# Design review: an antibody Fv against a putative Se/S carrier domain

The target is a bacterial putative Se/S carrier protein-like domain-containing protein.

Target sequence: MSYKLLTFKSVNYAMAAEKKTKDLGTRLITLPSWVTSDCGFGLKVGENLEAVLKILSRENIEGIYDLK

Starting design, with VH and VL each numbered sequentially: VH: QVQLQQPGAELVKPGASVKVSCKASGYTFTNRAMYWVKQRPGQGLEWIGRINPYIGFENYNQKFKGKATLTVDKSSSTAYMQLSSLTSEDSAVYYCAIRGNGRGGALKYWGQGTSVTVSS VL: DIVMTQSQKFMSTSVGDRVSVTCKASQNVENYVAWYQQKPGQSPKALIYSASNRASGVPDRFTGSGSGTDFTLTISNVQSEDLAEYFCQQDHSTPITFGAGTKLELK

In silico complex, binder last:
């Protein structure tokens, strides 16, 4: 299974995104140090990336990263 | 050693189009959105738009809808901005830029800028 | 659009001085403010993000402060290389907007 990390410009955007997509198995995670030197949260997405992207306001997505 | 490489200058005629390139290196191109910024003397800095190269999604400043078109070529790690129907108002320096943080923050990495001159 | 107002276009200073560049947002932008330095013929250089966080490699003499609508970039112990133009920028709401700039000049 391959996970994706969606990043947003603030914790509030990440929290709102998780709330909208919780039934698709998304989770807030703390951002890895290789993504940012700051504290923050992103959205971990599993198998349902396409469905997640259809729900979210894509203009609010800052980055999309592969997780191992 | 993130680098964004732009051509230095473009001379174009009114009514024509120009496509400004921004070649990225030193990071995974698809991880971060590419921002474009216009600077005219005395007019300051204006955000044109951004493009997310992973999903091919653009967000434009409404002021630049219809003027600017943002695209990417993932295979060459290059972003492009096309300006159409050029007028003297489009003469400016155009920068590509990315944020230093993967989630947001300031535009830390900038190209050197492309000076577009529209003259008849 | 959120207007970022830098009320002073020019400020005169001397090496060793302390100067403050101000920026006022037309609406609450929380802490989503960055500051940039630009020298003639160069691209902007990020100094401050999130109102008060120094970007990596930026000297300690640059400090950012403020939240909401009123923001300040303070340069302590001004050096000759600090003579440049300074812009604030908000990223709270689309479109991203910049201040018109403040040029720091030598007396």

Every structure and outcome here is a computed view of the interface, not a laboratory measurement.

## Edges of the site in CDR-L3, CDR-H1 and CDR-H2

Consider VL T94F, at a CDR-L3 threonine with no lasting target contact. Relative to the starting design, predicted affinity is lowered. The variant cannot be placed confidently on the target, and no lost contact explains why. The start remains the working design.

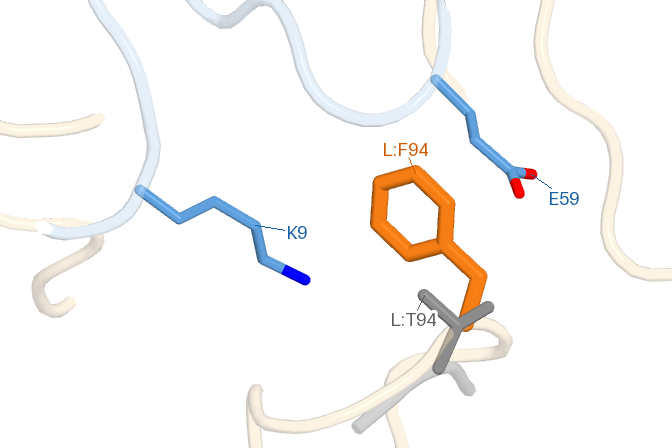
VL T94F near target K9 and E59, with the old side chain gray, the new one orange and target residues blue. Throughout, dashed lines are the polar contacts of just the one model drawn; only those that persist from model to model count as bonds in the text.

The VH A33L variant enlarges a CDR-H1 alanine that only grazes target E62. It is predicted to be the weaker binder and is dropped. Its docking is uncertain, but there may be too little room beside that target strand for leucine.

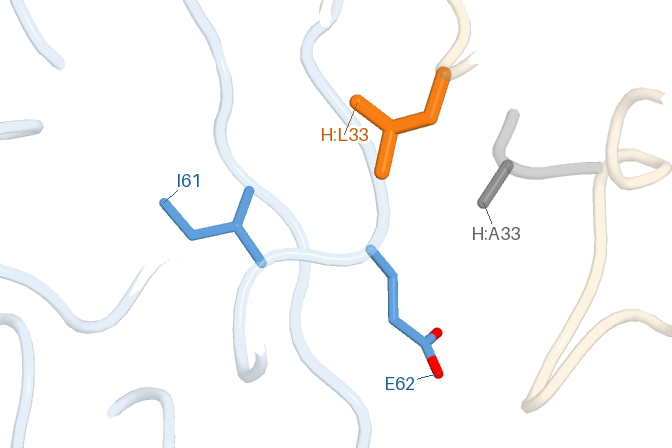
VH A33L with target I61 and E62.

VH Y54D replaces a CDR-H2 tyrosine that hydrogen-bonds to target K4 and rests against K4 and I64. The computed verdict is worsened binding, so the tyrosine stays. No reliable complex emerges. Aspartate could in principle pair with a lysine, but it probably cannot replace the ring's reach and nonpolar surface.

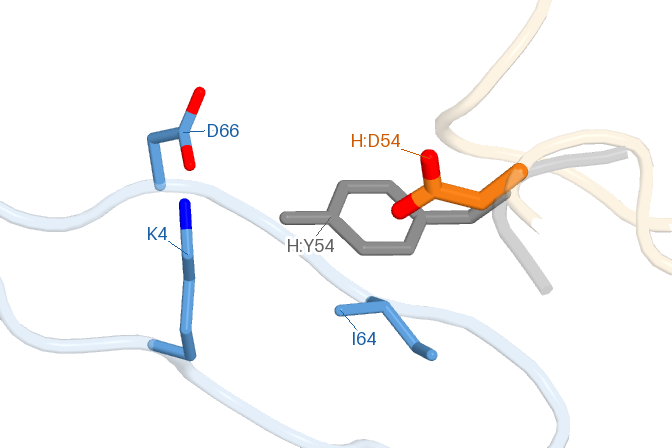
VH Y54D laid onto the earlier design's pose, with target K4, I64 and D66.

## Polar contacts at target K9 and E62

VL H92D alters a CDR-L3 residue whose backbone hydrogen-bonds to target K9. The variant is expected to bind less strongly and is set aside. Its position on the target is unresolved. A backbone bond need not depend on the side chain, so the cause may instead be a second acid crowded beside VL D91.

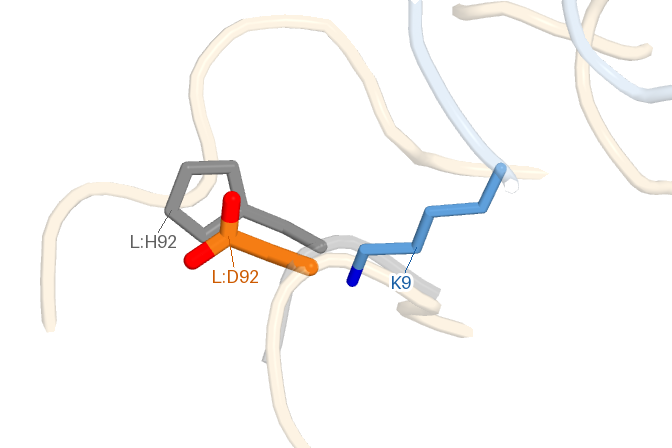
VL H92D with target K9.

VH R50H shortens a CDR-H2 arginine that forms a salt bridge with target E62 and hydrogen-bonds to the backbone of E59 and I61. Predicted binding moves downward, and arginine is kept. The variant has no dependable binding mode. Histidine is shorter and mostly neutral, so it is unlikely to serve both the acid and the backbone carbonyls.

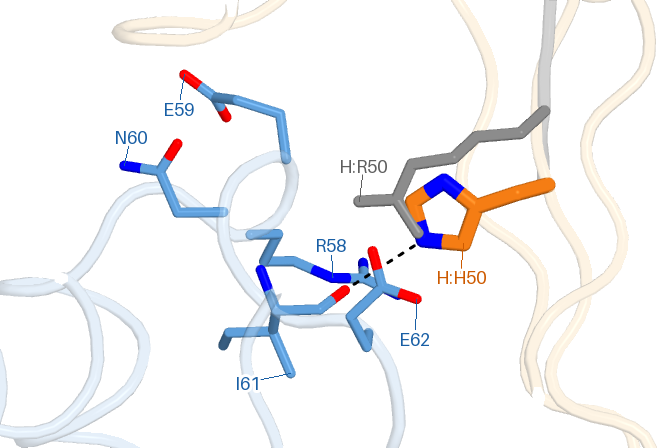
VH R50H with target R58, E59, N60, I61 and E62.

VL D91L removes a CDR-L3 acid that engages target K9 through both a salt bridge and a backbone hydrogen bond. The takeaway is that modelled binding deteriorates, so the edit is discarded. The new contacts cannot be read with confidence, but leucine presumably leaves the lysine's charge without its partner.

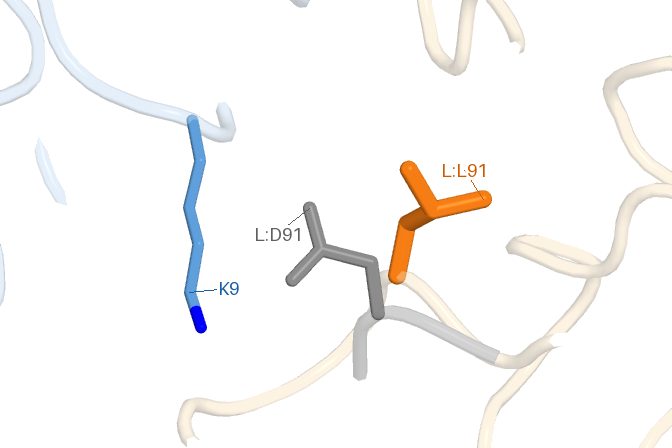
VL D91L with target K9.

## CDR-H2 and the CDR-L1 tyrosine

Consider VH N59D/VL Y32F. VH N59 in CDR-H2 lies against target E59, while VL Y32 in CDR-L1 touches and hydrogen-bonds to target S10. Predicted affinity falls, and neither edit is kept. The complex is poorly defined. Placing an acid beside a glutamate could hurt, as could removing the tyrosine hydroxyl, and this pair cannot separate the two.

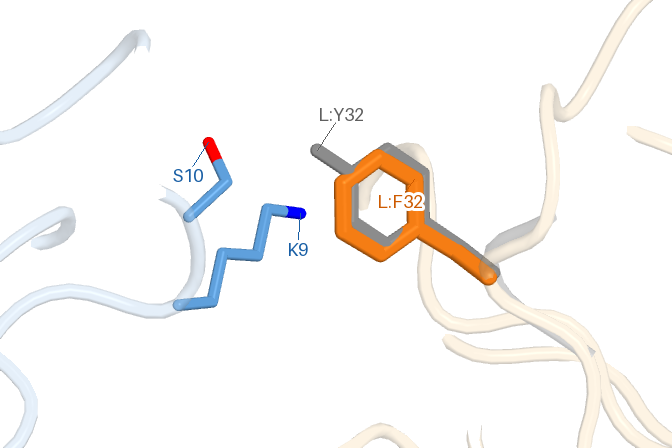
VL Y32F laid onto the earlier design's pose, with target K9 and S10.

The VH F57Y/VL Y32K variant adds a hydroxyl to the CDR-H2 ring lying against target R58 and E59, and swaps the tyrosine at target S10 for lysine. It is computed to be a weaker binder than the working design and is dropped. It settles into no clear orientation. The new lysine might repel target K9, though either edit could be responsible.

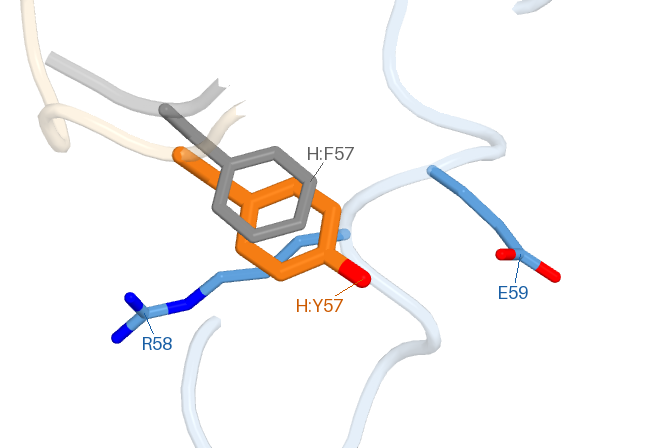
VH F57Y with target R58 and E59.

VH I55P changes a CDR-H2 isoleucine nestled against target L53, R58 and I64. The predicted verdict is worsened binding, and isoleucine remains. With the docking uncertain, the reason is an inference: proline restricts the backbone and removes an amide hydrogen, which may distort a loop carrying several contacts.

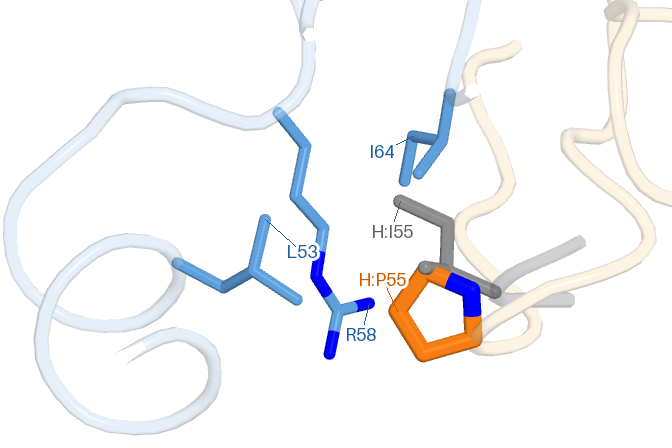
VH I55P with target L53, R58 and I64.

VL Y32L tests the tyrosine that contacts and hydrogen-bonds to target S10, this time alone. The variant is expected to bind less strongly and is not carried forward. It too lacks a trustworthy placement. All three replacements so far remove the phenolic group, suggesting that a ring bearing a hydroxyl suits this polar target loop.

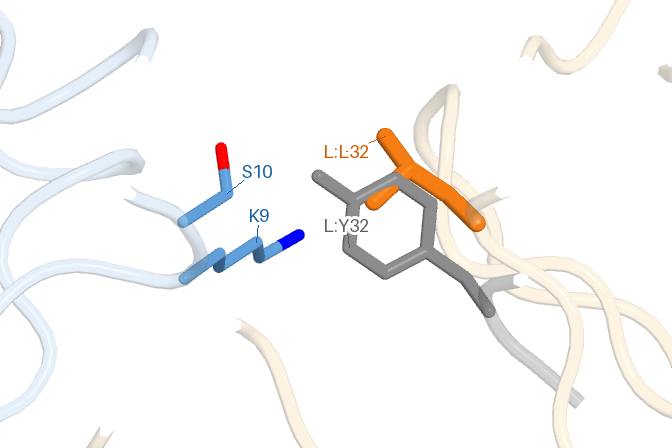
VL Y32L with target K9 and S10.

VH N52H replaces a CDR-H2 asparagine that only brushes target I61, E62, G63 and I64. Predicted binding moves upward, and the variant becomes the working design. The histidine sits against target I64, and VH N31 gains a backbone-to-backbone hydrogen bond with that same residue. The ring probably fills space that asparagine left open, helping seat CDR-H1 along the target strand.

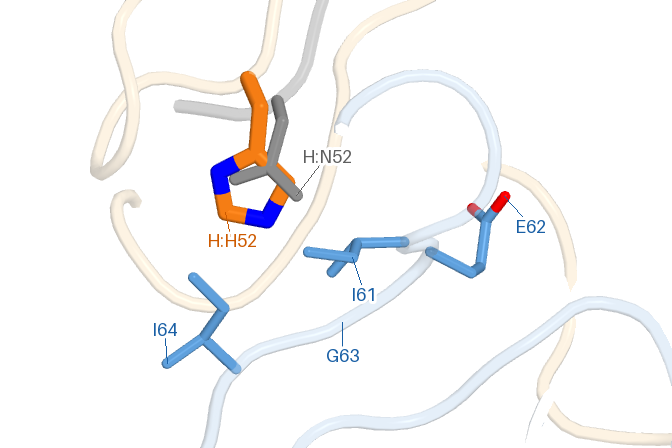
VH N52H with target I61, E62, G63 and I64.

## Light-chain positions at the margin

VL T94F returns on the design carrying VH H52, where the threonine still has no persistent target contact. The takeaway is that predicted binding deteriorates again, so the edit is dropped. This time the phenylalanine can be placed, and it merely skims target E59. It seems to add bulk without finding a nonpolar partner.

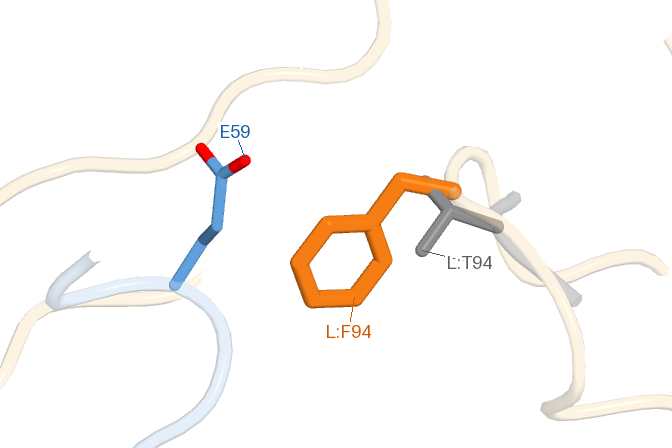
VL T94F with target E59.

Consider VL A55F, at a CDR-L2 alanine that makes no regular contact with the target. Predicted affinity is raised by a large margin, and the edit joins the working design.

The phenylalanine makes no regular target contact either, and the differences appear in the heavy chain. VH R32 gains a hydrogen bond to the backbone of target E62, and VH N101 settles against target T7. VH Y35 loses its hydrogen bond to target E62, while VH R99 comes near the like-charged target K9. The ring may brace CDR-H3 from within the Fv, but the contacts alone do not explain so large a gain.

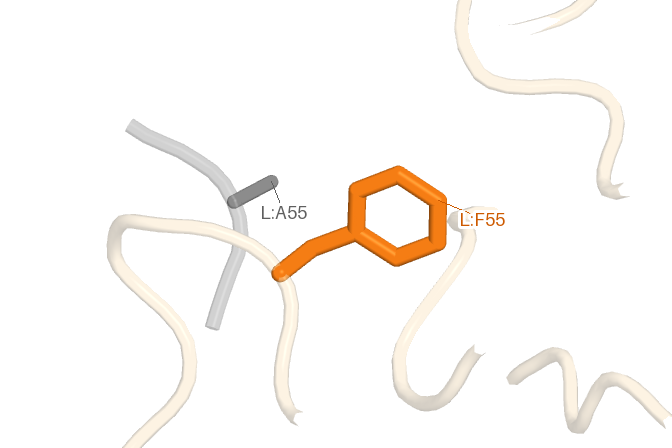
VL A55F, with no target residue close enough to be drawn.

## The heavy chain along target E62 to Y65

The VH N31D/R32S variant changes neighboring CDR-H1 residues. VH N31 pairs backbone to backbone with target I64 and touches Y65. VH R32 lies against target E62 and Y65, forming a salt bridge with E62 and hydrogen bonds to its backbone and to Y65. The variant is predicted to be a much weaker binder and is discarded.

No convincing complex forms in the prediction. Losing the arginine while adding an acid near target E62 is a plausible cause, although neither edit is tested alone.

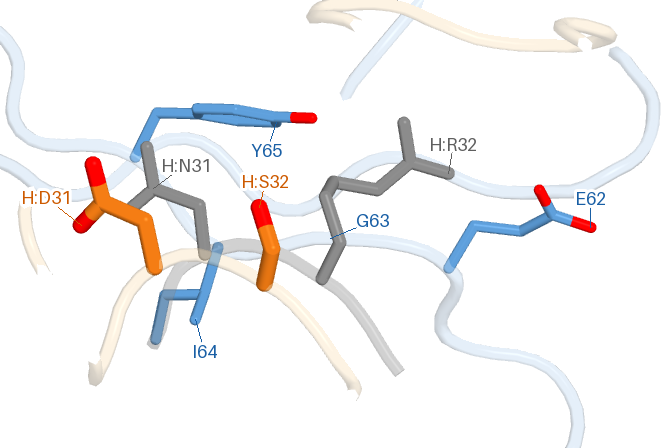
VH N31D/R32S with target E62, G63, I64 and Y65.

VH R99N shortens a CDR-H3 arginine that lies along target E62 and forms a salt bridge with it, despite the nearby positive charge of target K9. The computed verdict is sharply worsened binding, so arginine stays.

The asparagine hardly reaches target E62. VH Y35 regains its hydrogen bond there, but VH R32 loses its hold on target Y65 and the E62 backbone. The salt bridge appears to be worth more than relief from repulsion, perhaps because it also keeps CDR-H1 aligned.

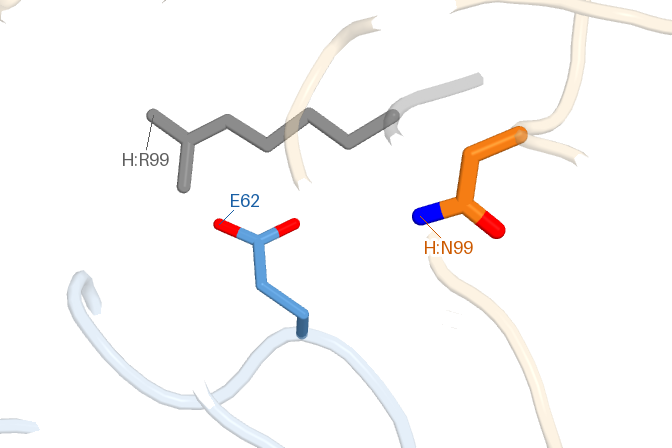
VH R99N with target E62.

## The flanks at target Y13 and R58

VL Y32E/T94I changes both CDR-L1 and CDR-L3. In the working design, VL Y32 rests against target K9, S10 and Y13 and hydrogen-bonds to S10, while VL T94 just brushes target E59. The variant is expected to bind less strongly and is set aside.

The glutamate forms a salt bridge with target K9 and touches and hydrogen-bonds to Y13, but the S10 contacts disappear. The isoleucine finds no stable partner. Across the site, VH R50 loses its bond to the target E59 backbone, VH Y54 leaves target L49, and VH I55 leaves target I61. Either edit may have shifted the Fv, at a cost that the new salt bridge does not cover.

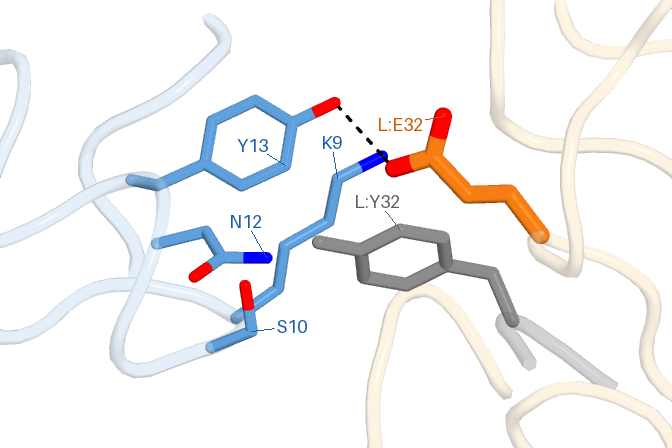
VL Y32E with target K9, S10, N12 and Y13.

VH I55D/VL E30G replaces the CDR-H2 isoleucine, now against target I61 and I64, and a CDR-L1 glutamate with no sustained target contact. Predicted binding moves upward, and both edits enter the working design.

The aspartate forms a salt bridge with target R58, while the glycine stays out of contact. VH H52 gains a hydrogen bond to the target E62 backbone, and VH N101 comes to lie against target D38. VH R32 loses its bond to the E62 backbone, and VH F57 leaves target E59. Aspartate may succeed where proline did not by pairing with the arginine without constraining the loop, but the gain belongs to the two edits together.

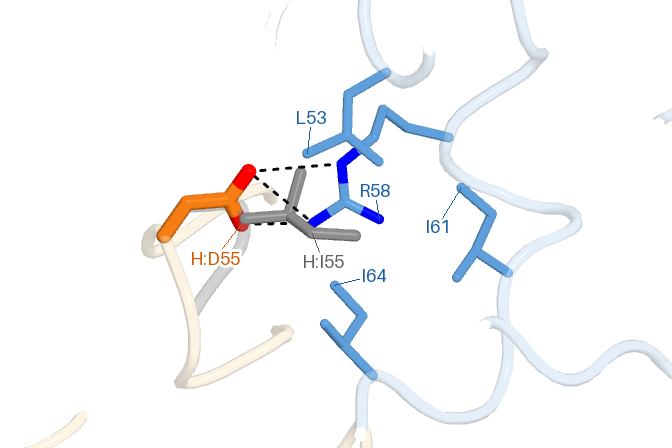
VH I55D with target L53, R58, I61 and I64.

## The resulting design

The best design carries VH N52H/I55D and VL E30G/A55F. It is predicted to bind far better than the start, with a confidently modelled interface.

Final sequence: VH: QVQLQQPGAELVKPGASVKVSCKASGYTFTNRAMYWVKQRPGQGLEWIGRIHPYDGFENYNQKFKGKATLTVDKSSSTAYMQLSSLTSEDSAVYYCAIRGNGRGGALKYWGQGTSVTVSS VL: DIVMTQSQKFMSTSVGDRVSVTCKASQNVGNYVAWYQQKPGQSPKALIYSASNRFSGVPDRFTGSGSGTDFTLTISNVQSEDLAEYFCQQDHSTPITFGAGTKLELK

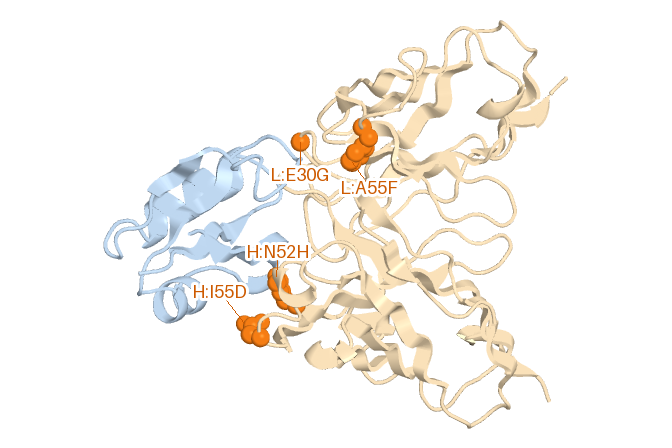
The whole final complex, with the target pale blue, the binder pale orange and side chains that differ from the start as orange spheres.

## What this target wants from a binder

Around target E59 to Y65, the predictions favor long, positive side chains. VH R99 pairs with target E62, VH R50 bonds to the target backbone at R58, E59 and I61, and VH R32 holds target Y65. Beside target I64, they favor rings at VH H52 and Y54 and a small residue at VH A33, whose backbone bonds to target E62. Target R58 accommodates an acid at VH D55, though that evidence comes from a paired edit.

On the other flank, the predictions favor an acid at VL D91 for target K9 and tyrosine at VL Y32 for target S10 and Y13. Between the flanks, VH N101 to G104 hydrogen-bond along target T7 to K9, and VH R103 and K108 pair with target D38. These contacts look worth preserving but are untested by edits. Phenylalanine is strongly favored at VL 55, apparently for an indirect reason.

The predictions argue against shortening the interface arginines, replacing VL Y32 or D91, putting proline at VH 55, and adding bulk at VH 33 or VL 94. They also disfavor acids at VH 54 and VL 92, so a nearby target lysine is not enough to justify a negative charge.